The target was RNA polymerase subunit sigma from Bacillota.

Target sequence: MDEIYQKYARFVYRYLLSLGACEDVAEEVMQETFYQAVHSLHTYKGESKLSTWLCAIARNQYAKYRRKNPEHVPFDESFMAGSISDPNSRVDLLRKMQILSSVSREIMYLRVYGNLSFRQIGEVLGISENTARVTYYRAREKLRKEMEENGRE

Starting binder: SRRRVMRTLRQLYDVYRDIKDNFGLTSDELVRRAVAFFGNPRERRLAVEAVSILEDYERGEVTEEDLEEVRRHGGEYLAILMAFPLYLHIYFDD

Every structure and outcome here was computed, not measured in an experiment.

The first variant made the change M82Q in binder helix 4, where methionine lay against the target's F79, L94 and Y113. Predicted binding was about the same, so the starting design stayed. Glutamine lost that packing but kept the backbone hydrogen bond to Y113, suggesting that the methionine side chain contributed little.

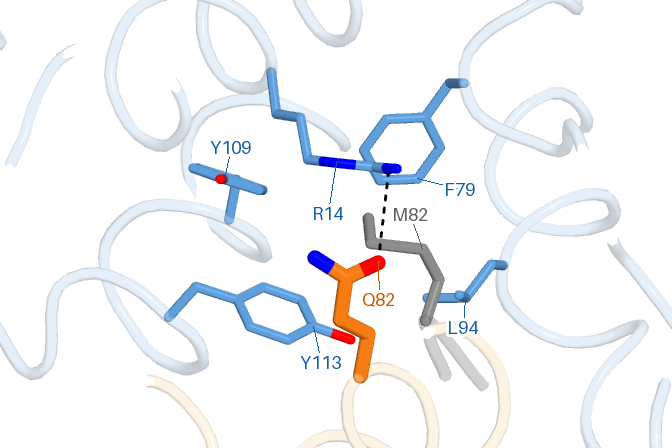
M82Q, with the old side chain gray, the new one orange, and target residues including F79, L94 and Y113 blue. Dashes in these pictures mark polar contacts in a single prediction; the discussion ignores those that don't recur across predictions.

Next came I80K, Y87N, I90S and D94S. On the target, I80 touched V91, Y87 grazed L93 and M147, I90 nestled among L93, R140, L143 and R144, and D94's backbone bonded to Y137. The combination was predicted to impair binding and was dropped. No reliable pose emerged, though stripping hydrophobic side chains from helix 4 was a plausible cause.

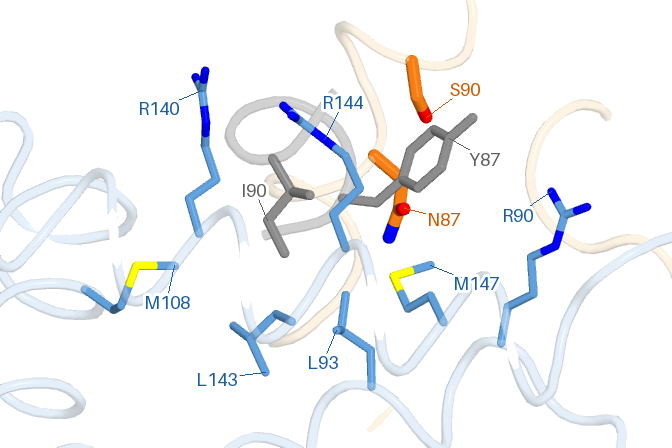
I90S and Y87N laid onto the earlier pose, near target L93, L143, R144 and M147.

R7K and R17S altered helix 1, where R7 formed salt bridges with target E23 and D24, and R17 sat beside the like-charged target R10. The pair left predicted binding essentially unchanged and was not kept. Neither replacement held a steady contact; losing an attraction may have offset relieving a repulsion.

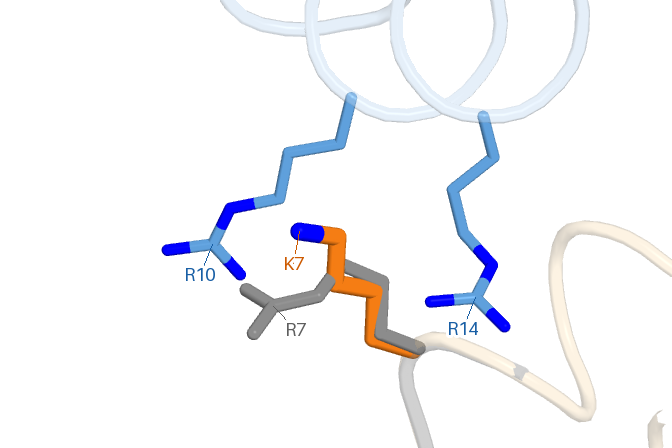
R7K, with the old binder laid onto the new pose, near target R10 and R14.

D94Q changed the binder's terminal residue, whose backbone bonded to target Y137. It was predicted to improve binding and became the best design so far. That bond persisted, while binder R4 and D18 gained salt bridges to target D24 and R10. The local contacts did not explain the gain.

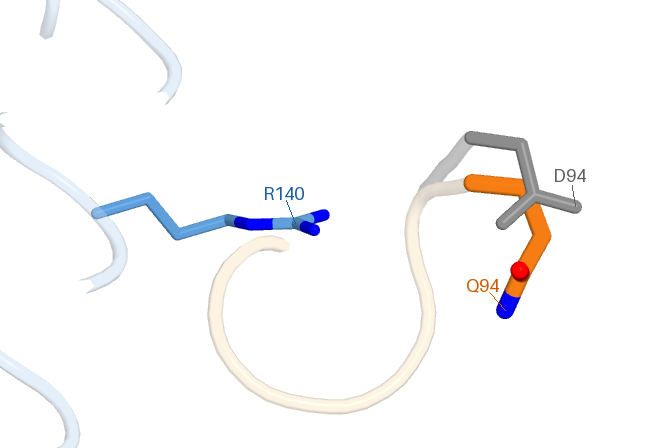
D94Q beside target R140.

T8H, Q11Y, N40M and L78D replaced residues that respectively brushed target E23, bonded to Y13, bonded to D86, and rested on L17 and E23. With predicted binding about level, none was retained. H8 and Y11 met target R10, M40 lay along D86, N88 and S89, and D78 paired with target R10 and R14. Losses elsewhere in helix 1 may have cancelled these gains.

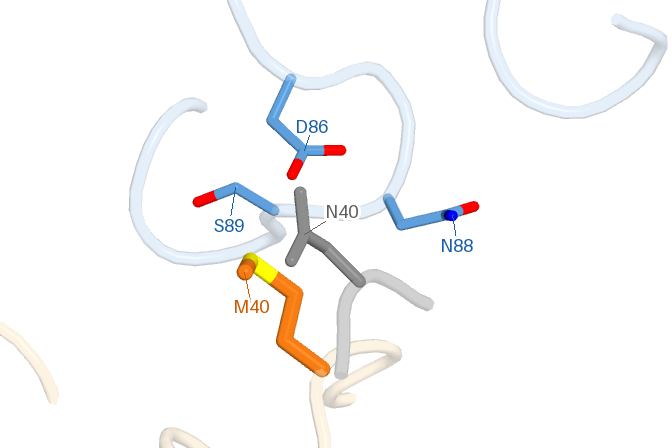
N40M beside target D86, N88 and S89.

Another variant combined T8R, Q11E, M82K and the reversion Q94D. Binder T8, Q11 and Q94 met target E23, Y13 and Y137, while M82 touched target L17, S18, L94 and Y113. The prediction was impaired binding, and the set was discarded. R8 had no stable partner, E11 touched target C22, K82 lay against F75 and Y113, and D94 lost the backbone bond. Undoing the helpful D94Q probably contributed.

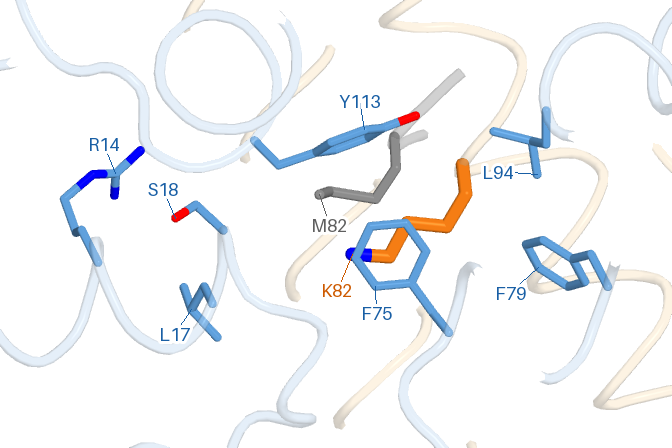
M82K among target L17, F75, L94 and Y113.

D18Y removed a helix 1 aspartate that formed salt bridges with target R10 and R14. This change alone was predicted to impair binding, so D18 stayed. The complex could not be placed with confidence, but a bulky, neutral ring probably suited those arginines poorly.

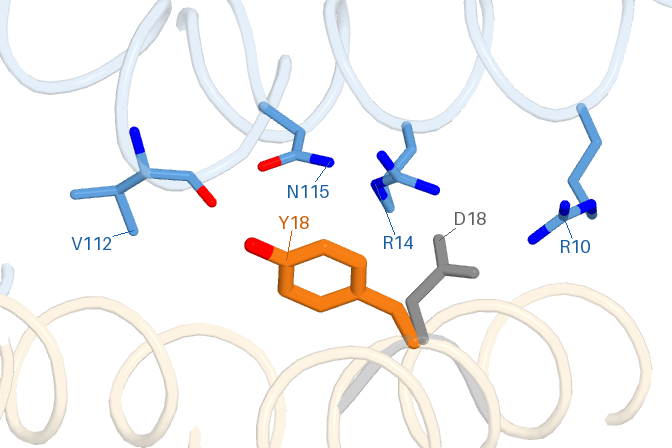
D18Y laid onto the earlier pose, near target R10 and R14.

D18Y was then joined by L78K, L86M and I90E. Besides D18's salt bridges, this affected L78's contacts with target L17 and E23, L86's with L93, M97 and V112, and I90's with the patch around L143. Predicted binding was severely impaired, and all were rejected. Again there was no dependable pose; putting a charge into I90's largely hydrophobic site may have added to the damage.

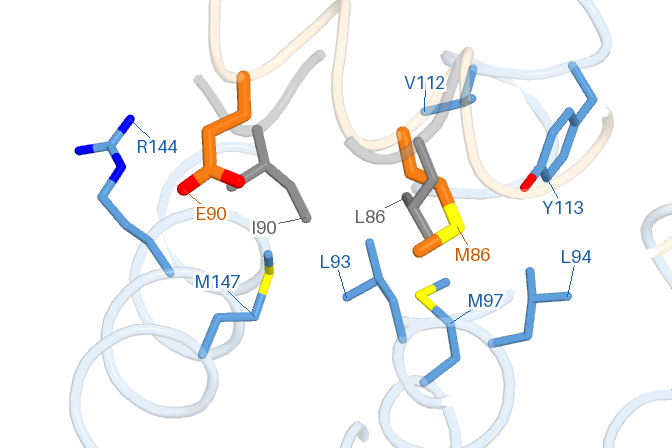
L86M and I90E laid onto the earlier pose, near target L93, M97, V112 and M147.

P85Q and D93E changed a helix 4 proline resting on target Y113 and a tail aspartate whose backbone bonded to target R140. Together they were predicted to improve binding, and both were carried forward. Q85 added a hydrogen bond to the backbone of target V112, while E93 gained a salt bridge to R111 and a hydrogen bond to Y136. Glutamate's longer reach, the removal of a helical proline, or both could have helped.

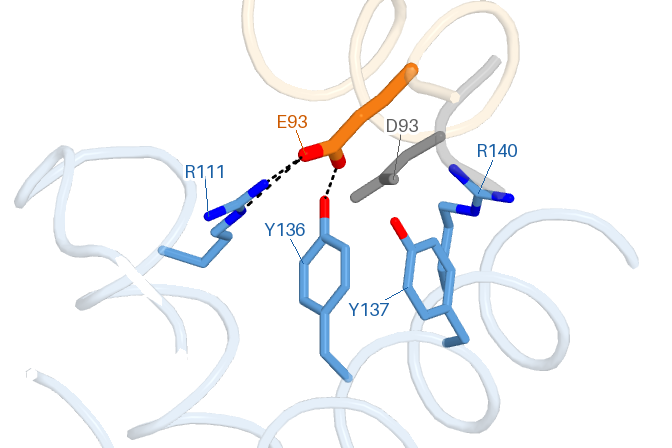
D93E among target R111, Y136, Y137 and R140.

Q11H, N40K, Q85L and L86T followed. On the target, Q11 contacted G20 and C22, N40 bonded to D86, Q85 held V112 and Y113, and L86 leaned on L93 and M97. This variant was predicted to impair binding and was set aside. H11 reached target Y13 and E27, and K40 paired with D86, but L85 lost the bond to V112 and T86 no longer reached M97. The helix 4 losses likely outweighed the gains.

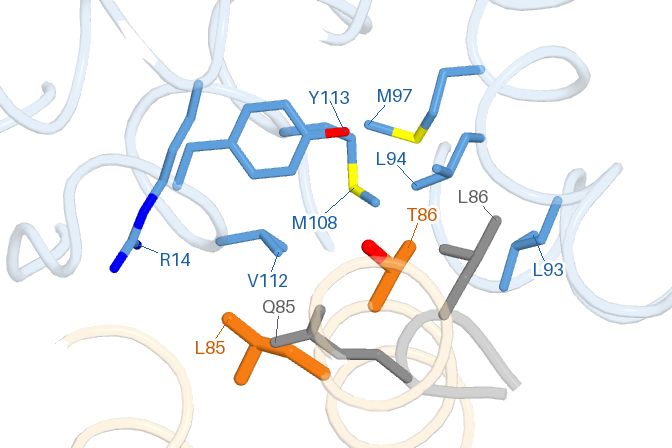
L86T and Q85L near target L93, M97, V112 and Y113.

The binder next received R10G, E76F, M82I and E93Y. Its R10 had skimmed target E23, E76 had no regular partner, M82 touched F75, L94 and Y113, and E93 engaged R111 and Y136. A large impairment of binding was predicted, ruling the set out. F76 found target F79 and G10 grazed target R10, but I82 kept only its packing on Y113. Y93 exchanged the R111 salt bridge for a hydrogen bond and lost Y136, which may have been costly.

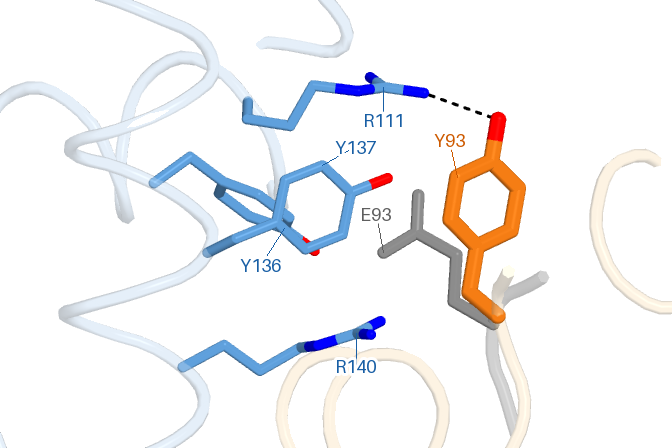
E93Y beside target R111 and Y136.

N40E, G75E, L78F and M82E came together. N40 had bonded to target D86, G75 grazed S78, and L78 and M82 touched target F75, with M82 also on L94 and Y113. Predicted binding improved, making this the best design so far. E40 only brushed target N88, but E75 and E82 both formed salt bridges with target R10, and F78 lay against it. Surrounding that arginine with acids and an aromatic ring was the likely benefit, though no change was isolated.

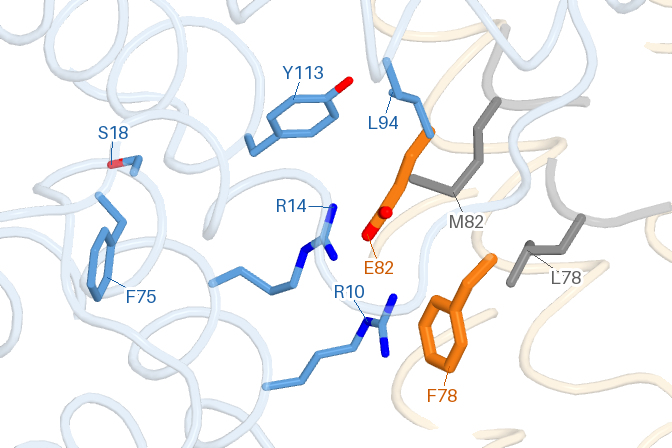
M82E and L78F near target R10, L94 and Y113.

Y87L replaced a helix 4 tyrosine in glancing contact with target L93 and M147. It was predicted to impair binding, so tyrosine remained. Leucine settled against M147, yet binder F37 lost its packing with target R90, as did L86 with M108. The ring may have supported neighboring parts of the interface.

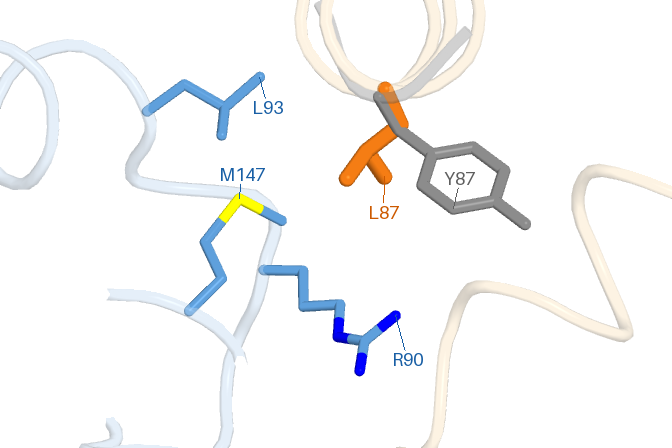
Y87L near target R90, L93 and M147.

In helix 1, D14R and D18N replaced aspartates that respectively grazed target K7 and bonded to N115. Binding was predicted to improve, and both were kept. The binder's new R14 stretched along target K7, Y8 and F11 and bonded to the backbone of Y113, while N18 only skimmed Y113 and N115. Arginine's reach offered a plausible explanation, although the changes were not separated.

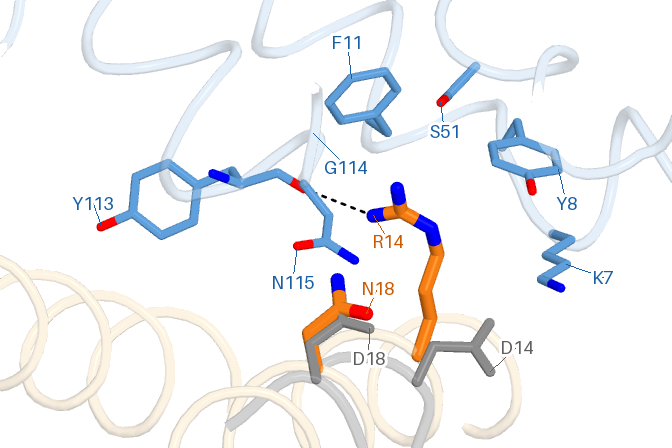
D14R and D18N near target K7, Y8, F11, Y113 and N115.

V31A and A34M altered helix 2 positions with no lasting target contact, alongside A79L in helix 4, where alanine scarcely reached target V91 and L94. These were predicted to improve binding and entered the best design so far. L79 now packed against both residues, perhaps filling a hydrophobic gap. A31 and M34 still lacked steady target contacts but might have adjusted the binder's own packing.

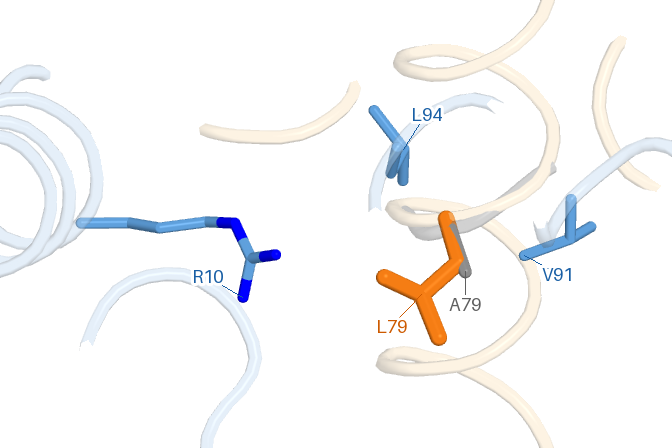
A79L beside target V91 and L94.

F37M and E75K changed a helix 2 residue that lay against target R90 and bonded to it through the backbone, and an acid paired with target R10. The variant was predicted to impair binding greatly and was discarded. M37 lost its hold on the target, K75 merely grazed E23, and binder Q11 lost contacts too. Both removing the ring and reversing the charge near R10 could have been responsible.

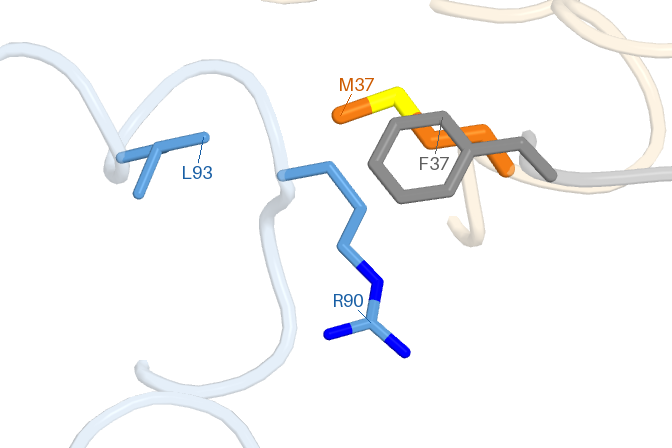
F37M near target R90 and L93.

The best design overall carried D14R, D18N, V31A, A34M, N40E, G75E, L78F, A79L, M82E, P85Q, D93E and D94Q. It had a confidently modelled interface and was predicted to bind far better than the start.

Final binder: SRRRVMRTLRQLYRVYRNIKDNFGLTSDELARRMVAFFGEPRERRLAVEAVSILEDYERGEVTEEDLEEVRRHGEEYFLILEAFQLYLHIYFEQ

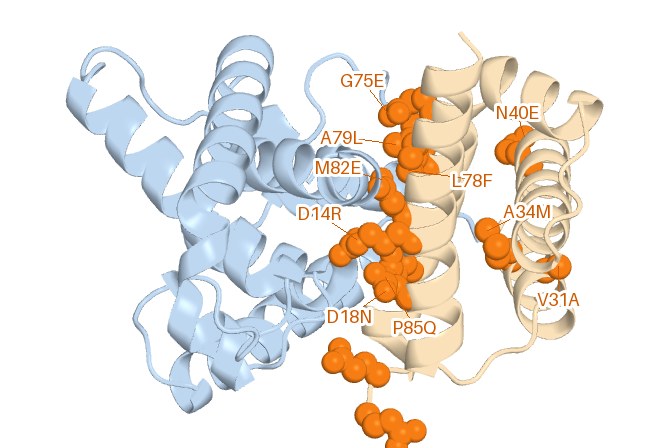
The final complex, with the target pale blue, the binder pale orange and changed side chains as orange spheres.

The predictions favored a hydrophobic face on binder helix 4, with L79, L86 and I90 covering target V91, L93, L94, M97 and L143, and tyrosine retained at 87. Around it, they favored binder E75, F78 and E82 enclosing target R10, Q85 bonding to the backbone of target V112, and E93 reaching target R111 and Y136. The preferred binder also had a long arginine at 14, phenylalanine at 37 against target R90, and glutamine rather than aspartate at 94. Tyrosine at 18 and leucine at 87 were each disfavored alone. Combined changes also argued, less directly, against polar residues at 86 and 90, lysine at 75 or 82, and losing the acid at 93.